A helical surface that mixes greasy and charged side chains poses a chemical problem: a binder must shield the nonpolar patches from water without burying the neighbouring charges unpaired. The target here is a bacterial histidine kinase dimerization/phospho-acceptor domain-containing protein, and the binder is an antibody Fv. All structures and binding outcomes are computed predictions, and none has been measured.

Target sequence: SLGELTAGIAHEIQNPLNFVNNFSELNVELIEELKGIRKKVEGDRIQGIGNREQEEEILNDIRENSEKINHHGQRAASIVKGMLQHSRS

Starting design: VH: EVQLQQSGVELVRAGSSVKMSCKASGYYFKFYLNNWVKQRPGQGLEWIGYNDPRKDKTAYNEKFKGKTTLTVDKSSSTAYMQLRSLTSEDSAVYFCARSVDGPYYSAMDYWGQGTTLTVSS VL: DIQMTQIPSSLSASLGDRVSISCRASQDIDKYLNWYQQKPDGTIKLLIYFTDDLESGVPSRFSGSGSGTDYSLTISNLEQEDIATYFCQQYEELPWTFGGGTKLEIK

Predicted structure:
């Protein structure tokens, strides 16, 4: 019975964690892209003006990905809360 | 605001080629897949393929591989689809749609308005 | 290619009704399934990703369920704005494939 409950809950937790990992990985890559754009701007202040639109797009994407990370993190937390309630009964 | 603005209605002769566009704004174009989807009246939706500008990769549905060429211009945040050797079977609405290339979230979350192509004999 | 069979092809229901649309895959797609809504004007939007996760801004009266080869979309408390054609789509393997669509009308 505990083994069956644990396996079911493990599967349910795996999905939101996969989403968290997916969007976290994308955010790391977006941050590296942003650092690359900013490094070019520091090397040539005037030529960097056109990159501001790209920087704002990257920052917006990071924010949206982070909102999905938070959403799925909260789903995982809710599953864990359910596990703790079961174990106490 | 994420937008995908597609080029206008196309009326073309059978046997010719057409190239339609999908201009992206409001997101970092390089980091998303650009999908193309065909919809004939009464036929539902068919996935044609995508470009991955980050990895410089293009994937095609084999059904469309000889019919279509998918390209991107990163500097203008624009995706293109060329259809060649047009026949009446190519008359349809063509959508572009973005997606994230990830094993768990690979949904087409924003779509263009569609480009209607009519092929005349 | 993974074939997606969607039933019914059309559906007429009343405001306030609860309806379900079935989507069956020709092989196990491990919950890699999305649902899309196409309004009468032709515009398409994502409703649900990964079987049962609502996309941001989608009303909670939409829900998804399923596993393996059998999936469904449920719309509770139908509203006038729900007049549309609904498509399922698998993303377990390329090429991505769609169900044939379900045209929903409200009488």
């Amino acid at each position: 019975s505990l083994g069956e409950l644990t396996a079911g809950i493990a599967h349910e937790i795996q999905n939101p964690l996969n989403f968290v990992n997916n969007f976290s990985e994308l955010n790391v890559e977006l941050i590296e892209e942003l650092k690359g754009i900013r490094k070019k701007v520091e090397g040539d202040r005037i030529q960097g003006i056109g990159n501001r639109e790209q920087e704002e797009e990257i920052l917006n994407d990071i924010r949206e990905n982070s909102e999905k990370i938070n959403h799925h993190g909260q789903r995982a937390a809710s599953i864990v809360k359910g596990m703790l309630q079961h174990s106490r009964s | 605001e994420v937008q995908l603005q597609q080029s206008g209605v196309e009326l073309v002769r059978a046997g010719s080629s057409v190239k339609m566009s999908c201009k992206a704004s409001g997101y970092y174009f390089k980091f998303y897949l650009n999908n193309w989807v065909k919809q004939r009246p009464g036929q539902g939706l068919e996935w044609i393929g995508y470009n991955d500008p980050r990895k410089d990769k293009t994937a095609y549905n084999e059904k469309f591989k000889g019919k279509t060429t998918l390209t991107v211009d990163k500097s203008s945040s624009t995706a293109y689809m060329q259809l060649r050797s047009l026949t009446s079977e190519d008359s349809a609405v063509y959508f572009c749609a973005r997606s994230v290339d990830g094993p768990y979230y690979s949904a087409m979350d924003y779509w263009g308005q569609g480009t209607t192509l009519t092929v005349s004999s | 290619d993974i074939q997606m069979t969607q039933i019914p092809s059309s559906l007429s229901a009343s405001l306030g009704d609860r309806v379900s649309i079935s989507c069956r895959a020709s092989q196990d797609i491990d919950k890699y399934l999305n649902w899309y809504q196409q309004k009468p004007d032709g515009t398409i939007k994502l409703l649900i990703y990964f079987t049962d996760d609502l996309e941001s801004g989608v009303p909670s009266r939409f829900s998804g369920s399923g596993s393996g080869t059998d999936y469904s979309l449920t719309i509770s408390n139908l509203e006038q704005e729900d007049i549309a054609t609904y498509f399922c789509q698998q993303y377990e393997e390329l090429p991505w494939t769609f169900g044939g669509g379900t045209k929903l009308e409200i009488k």

Numbering runs sequentially along each chain rather than following an antibody scheme. Binder residues are marked heavy or light, and unmarked residues belong to the target.

At the start, heavy Y28 and heavy F31 in CDR-H1 lie against the patch around L30 and E33. CDR-H3 and the light chain meet the region around F19, while salt bridges reach E29, E33, K68 and R75. Each design is made from, and compared with, the best so far, called the baseline.

## Design 1: heavy 28, 103 and 104

The heavy chain changes Y to G at position 28, P to V at 103 and Y to L at 104, and computed binding goes down. No reliable bound arrangement emerges. In the baseline, heavy Y28 rests against L30, E33, Q54 and I58 and hydrogen-bonds to E33, all through a side chain that glycine lacks. The CDR-H3 mutations, beside N22 and N18, may also contribute.

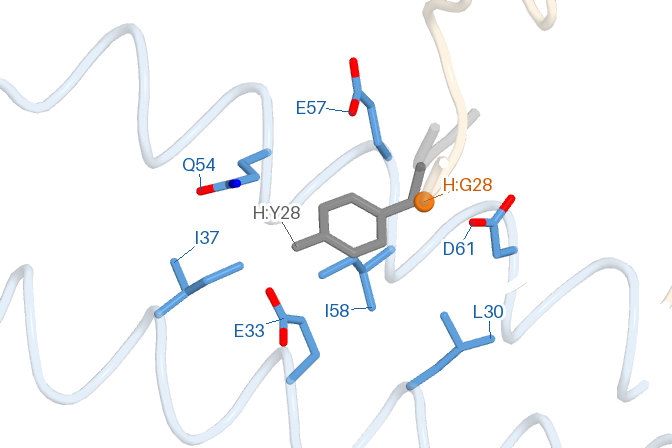
Heavy Y to G at position 28 near L30, E33 and I58, with the old side chain gray, the new one orange and target residues blue. Each close-up shows one of several predicted models, with close polar atoms joined by dashes; only those that persist from model to model count as bonds in the text.

## Design 2: heavy 31 and 34

Heavy F to M at position 31 and N to T at 34 give a predicted gain. Methionine touches L26, E29, L30 and E33, as phenylalanine does, and heavy V100 now reaches L26. Heavy 34 has no lasting target contact in either form. A flexible nonpolar chain may fit between the leucines better than a rigid ring, but the mutations are not tested separately. Both enter the baseline.

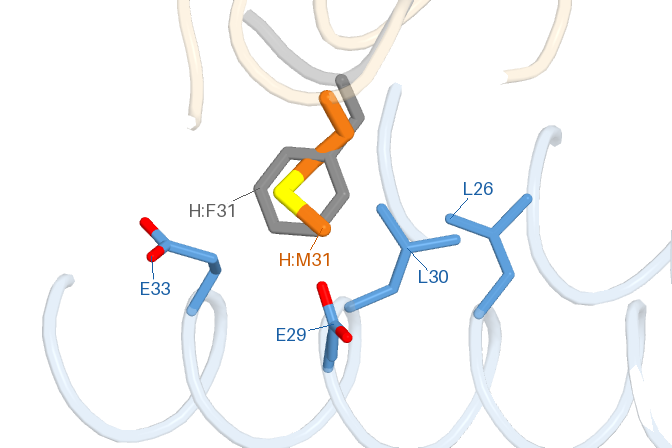
Heavy F to M at position 31, with L26, E29, L30 and E33.

## Design 3: heavy 27, 28 and 105

Changing heavy Y to S at position 27, Y to W at 28 and Y to A at 105 is predicted to be harmful. Tryptophan hydrogen-bonds to E57 but gives up tyrosine's contacts with L30, E33, I37, I58 and D61, perhaps because it is too bulky. Alanine keeps F19 but loses F23 and K68. New polar contacts, including heavy S27 with E33 and Q54, apparently cannot compensate.

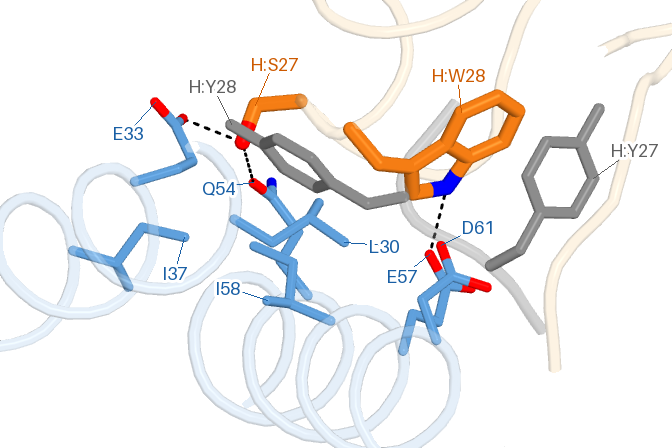
Heavy Y to W at position 28 and Y to S at 27, with L30, E33, Q54, E57 and I58.

## Design 4: heavy 106 and light 53

With heavy S to N at position 106 and light D to E at 53, computed binding holds about level. The longer glutamate keeps the salt bridge to R75 and also reaches F19 and H72, while heavy 106 stays out of contact. Added contacts need not bring a predicted gain, and the baseline stands.

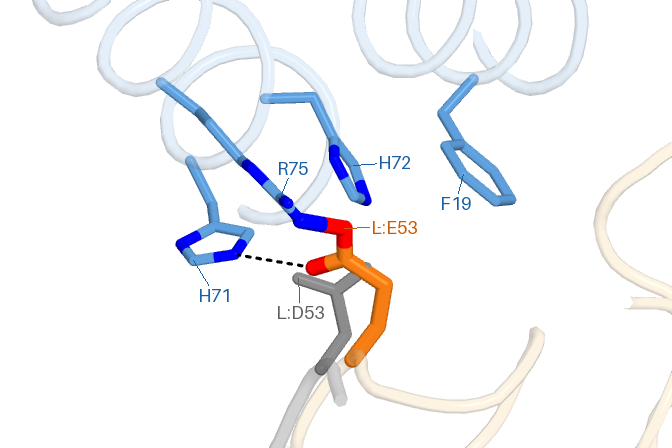
Light D to E at position 53, with F19, H72 and R75.

## Design 5: heavy 28, 102 and 110, light 50

Heavy Y to Q at position 28, G to T at 102 and Y to S at 110, with light F to H at 50, bring a large predicted loss. The complex cannot be placed with confidence. More polar residues replace both the heavy Y28 ring against L30 and I58 and the light F50 ring against N15 and F19. Poorer nonpolar burial is plausible, but no single mutation can be blamed.

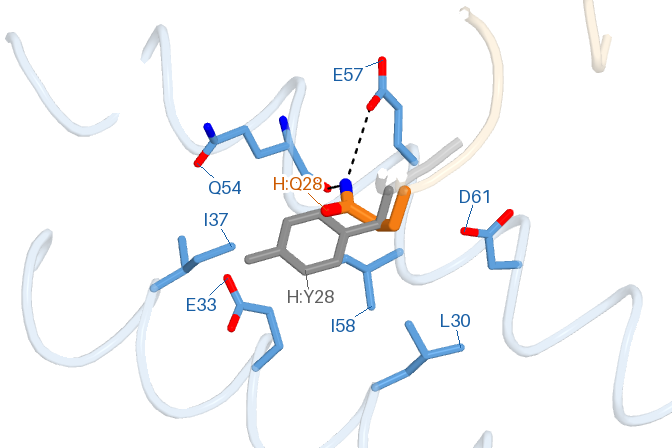
Heavy Y to Q at position 28, with L30, E33, I37 and I58.

## Design 6: heavy 27, 28 and 105

Heavy Y to T at position 27, Y to R at 28 and Y to Q at 105 are together predicted to be harmless. Arginine keeps L30, I58 and the backbone hydrogen bond to D61, and forms a salt bridge with E33. Its long stem and charged tip seem to mimic tyrosine's ring and hydroxyl. Threonine hydrogen-bonds to D61, and glutamine retains F19 and F23. The baseline is unchanged.

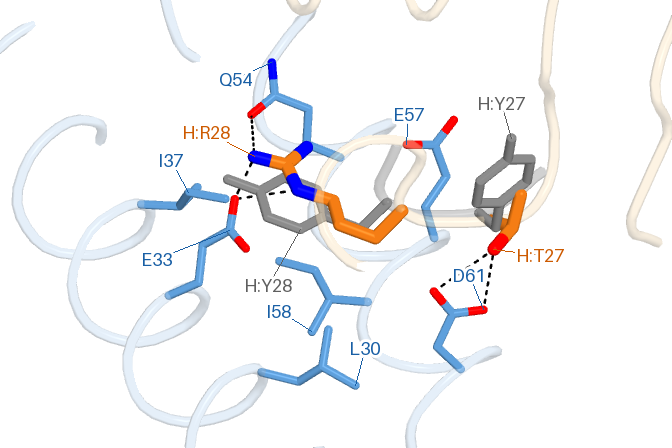
Heavy Y to R at position 28 and Y to T at 27, with L30, E33, Q54, I58 and D61.

## Design 7: heavy 28 and 110, light 49

After heavy Y to N at position 28 and Y to R at 110, plus light Y to L at 49, computed binding goes down sharply. No dependable complex is modelled. Asparagine is probably too short to span L30, I37 and I58, and leucine cannot make the hydrogen bond that light Y49, a framework residue, offers H72. Heavy Y110 only grazes E64 in the baseline.

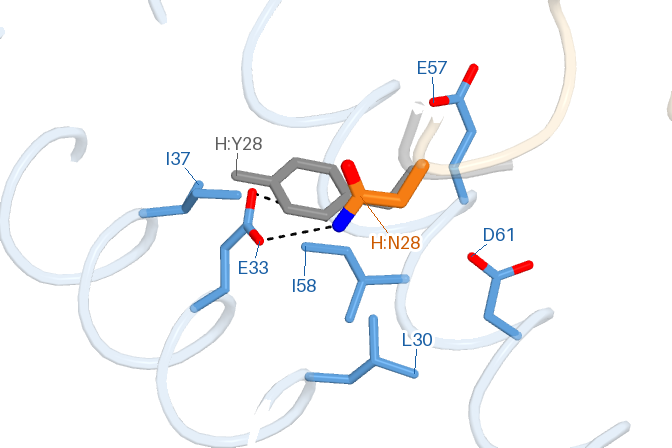
Heavy Y to N at position 28, with L30, E33, I37 and I58.

## Design 8: heavy 32, light 49 and 50

A large predicted loss follows heavy Y to V at position 32, light Y to Q at 49 and light F to K at 50. The binding mode becomes uncertain. Both light-chain rings against F19 are removed, along with the heavy-chain ring touching L26 and D61. The result suggests that these aromatics matter as a group, since it arises with heavy Y28 intact.

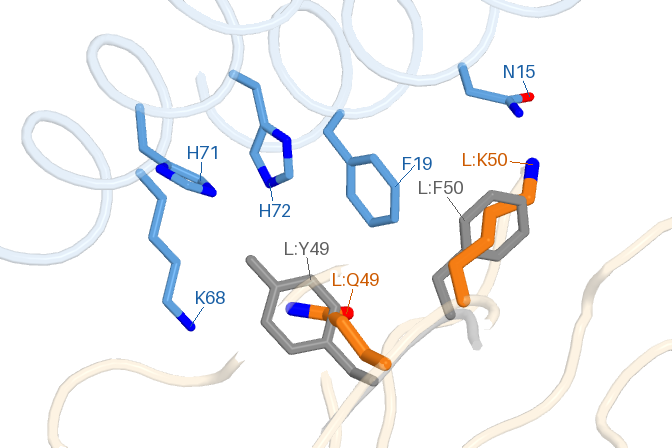
Light F to K at position 50 and Y to Q at 49, with N15, F19 and H72.

## Design 9: heavy 57 and light 53

Heavy K to E at position 57 and light D to E at 53 leave computed binding essentially unchanged. Light E53 again pairs with R75 and touches F19 and H72. Heavy 57 makes no persistent contact, although heavy K30 loses its salt bridge to E33. Neither mutation is kept.

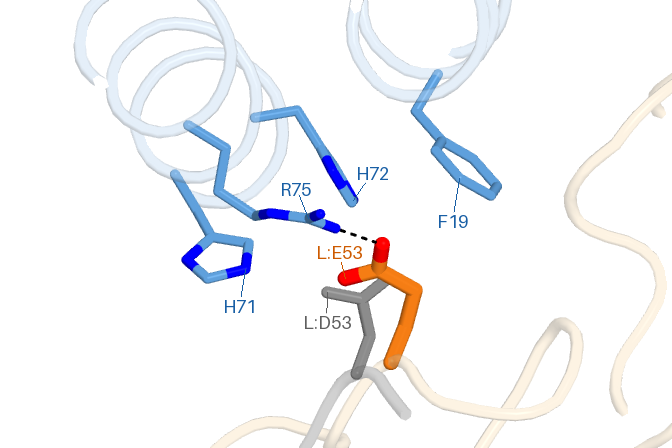
Light D to E at position 53, beside F19, H71, H72 and R75.

## Design 10: heavy 58 and 102, light 53

Computed binding goes up with heavy T to I at position 58, heavy G to L at 102 and light D to E at 53. Where glycine only brushes N22, leucine lies against N22, F23 and L26, and heavy Y104 gains a backbone hydrogen bond to N22. Heavy Y32 loses L26 and heavy Y105 loses F19. Heavy 58 remains out of contact, and light E53 behaves as before. Covering the nonpolar patch is a plausible explanation, though the leucine is never tested alone. All three mutations are carried forward.

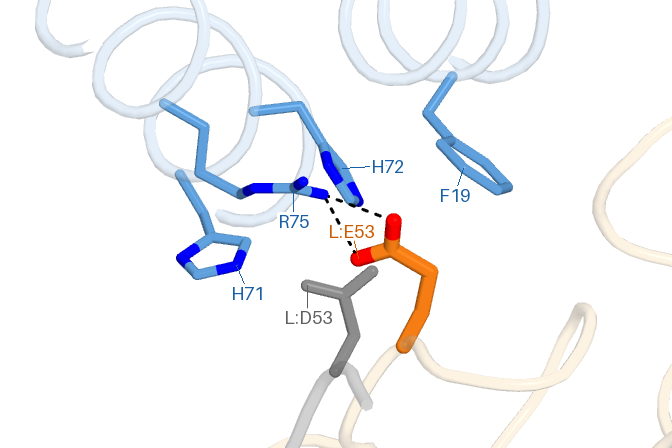
Light D to E at position 53, shown with F19, H72 and R75.

## Design 11: heavy 27, light 49 and 53

Heavy Y to F at position 27, with light Y to W at 49 and E to D at 53, yields a predicted loss. Tryptophan touches F19, F23 and H72 but lacks tyrosine's hydrogen bond to H72. Aspartate keeps R75 and trades F19 and H72 for a hydrogen bond to H71, while heavy 27 stays marginal. Heavy Y104 also loses N18 and heavy Y105 loses K68, so the larger ring may disturb the surrounding fit.

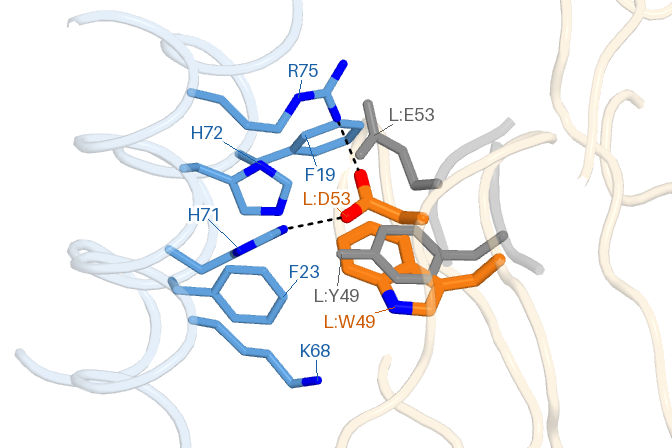
Light Y to W at position 49 and E to D at 53, with F19, F23, H71, H72 and R75.

## Design 12: heavy 53 and 106, light 32 and 93

Heavy P to L at position 53 and S to N at 106, with light Y to F at 32 and E to D at 93, are predicted to be helpful. None contacts the target consistently, so direct contacts do not explain the result. Elsewhere, heavy R54 reaches L26, heavy R98 pairs with E64 and heavy P103 settles against N22, while the heavy Y104 hydrogen bond to N18 and the heavy Y105 contact with K68 disappear. The loops may have shifted. This design becomes the baseline.

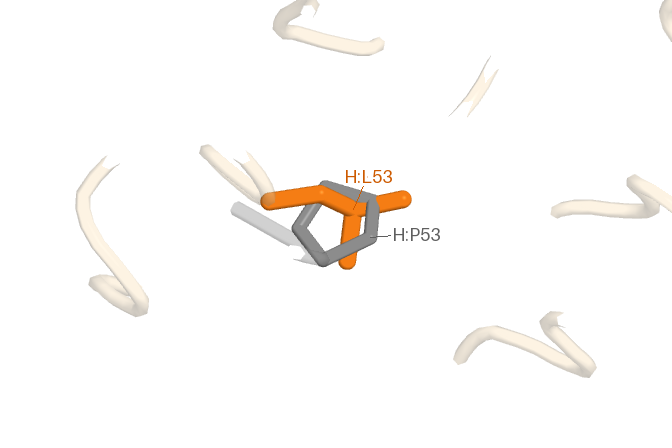
Heavy P to L at position 53, with no target residue near enough to draw.

## Design 13: heavy 110 and light 50

Heavy Y to R at position 110 and light F to Y at 50 are predicted to be harmless. Arginine turns a hydrogen bond with E64 into a salt bridge, and tyrosine keeps a ring against F19. Each appears to preserve its predecessor's role, and the baseline stays.

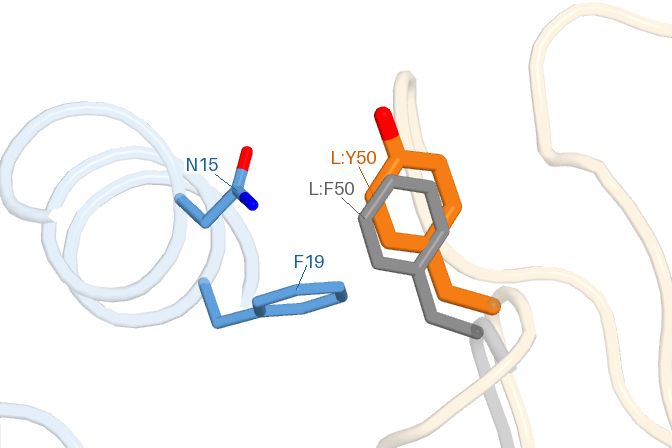
Light F to Y at position 50, with N15 and F19.

## Design 14: heavy 103, 104 and 110, light 50

Heavy P to N at position 103, Y to Q at 104 and Y to Q at 110, with light F to W at 50, scarcely move computed binding. Heavy Q104 keeps F19 and exchanges N18 and N22 for a hydrogen bond to N15, and light W50 still covers F19. Contacts with E64 vanish, but heavy Y105 regains F19 and K68, and the heavy L102 backbone hydrogen-bonds to N22. These shifts may offset one another, and the mutations are not kept.

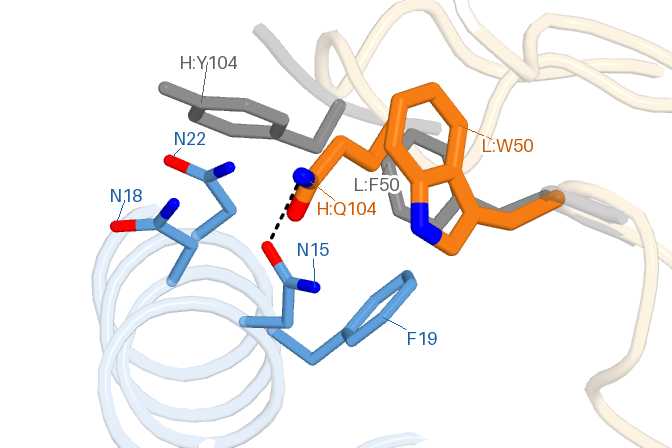
Heavy Y to Q at position 104 and light F to W at 50, with N15, N18, F19 and N22.

## Design 15: heavy 28 and 31

Heavy Y to N at position 28 and M to W at 31 send computed binding steeply down. Asparagine keeps I58 and the hydrogen bonds to E33 and D61, but loses L30, I37 and Q54. Tryptophan adds a hydrogen bond to E33, yet both it and heavy L102 now miss L26. Polar bonds apparently cannot replace the lost nonpolar contact.

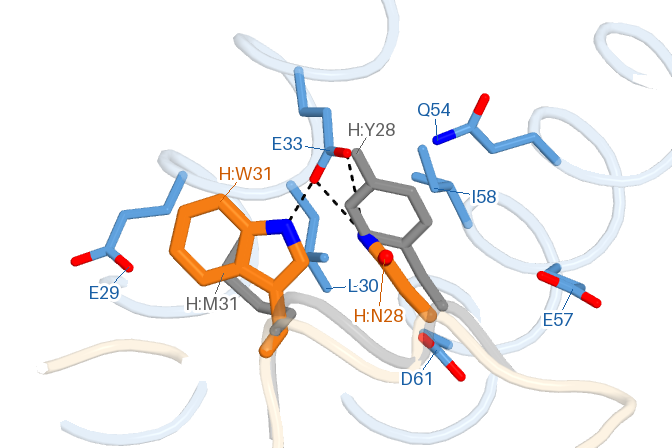
Heavy Y to N at position 28 and M to W at 31, with E29, L30, E33, I58 and D61.

## Design 16: heavy 28, 30 and 104, light 50

Heavy Y to E at position 28, K to T at 30 and Y to W at 104, with light F to H at 50, produce a large predicted loss. No trustworthy placement is found. Glutamate would put negative charge near E33 and D61, just as a neighbouring positive charge is removed. Repulsion is plausible, although two rings that touch F19 also change.

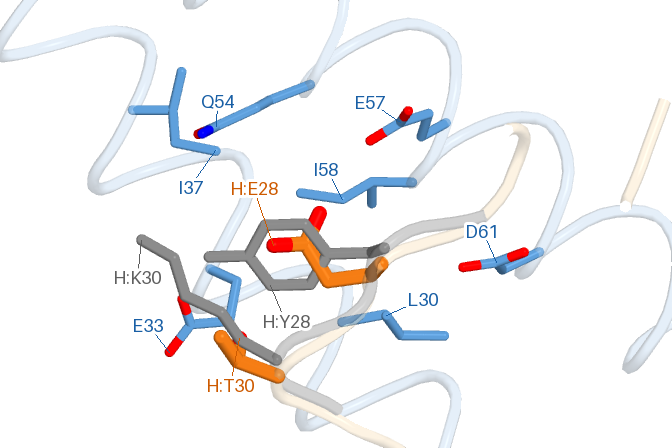
Heavy Y to E at position 28 and K to T at 30, laid onto the earlier design's pose near L30, E33, E57 and D61.

## What the predictions favor

Design 12, which includes the mutations of designs 2 and 10, is the best overall. Its computed binding is far above that of the start, and its interface is modelled with moderate confidence.

Final design: VH: EVQLQQSGVELVRAGSSVKMSCKASGYYFKMYLTNWVKQRPGQGLEWIGYNDLRKDKIAYNEKFKGKTTLTVDKSSSTAYMQLRSLTSEDSAVYFCARSVDLPYYNAMDYWGQGTTLTVSS VL: DIQMTQIPSSLSASLGDRVSISCRASQDIDKFLNWYQQKPDGTIKLLIYFTDELESGVPSRFSGSGSGTDYSLTISNLEQEDIATYFCQQYEDLPWTFGGGTKLEIK

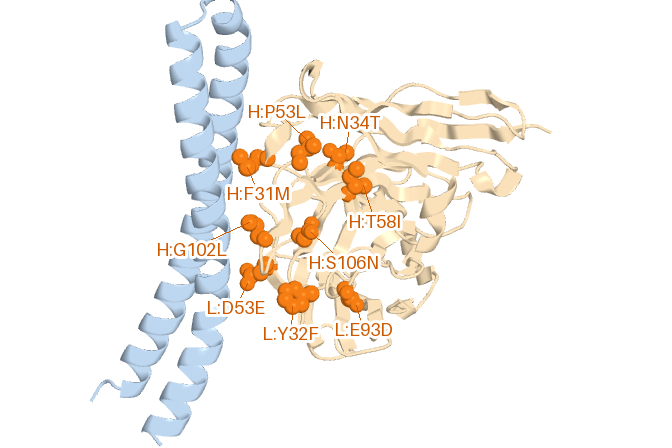
The whole final complex, with the target pale blue, the binder pale orange and side chains that differ from the start as orange spheres.

The predictions favor a long side chain at heavy 28 that covers L30 and I58 and offers E33 a polar partner. Tyrosine does this, and arginine is tolerated. Around L26 and F23, they favor designs with flexible nonpolar residues, methionine at heavy 31 and leucine at heavy 102. Against F19, they favor tyrosine at light 49, which also hydrogen-bonds to H72, and phenylalanine, tyrosine or tryptophan at light 50. Complementary charges surround these patches, with heavy R54 meeting E25 and E29, light E53 meeting R75 and light E55 meeting K68. Heavy 103, 104 and 110 appear more forgiving.

Because the mutations come in groups, the warnings are inferences. The predictions argue against glycine, asparagine, glutamine, glutamate or tryptophan at heavy 28, tryptophan at heavy 31, histidine or lysine at light 50, and replacing the tyrosine at light 49. Above all, they disfavor giving up nonpolar coverage in exchange for extra polar bonds.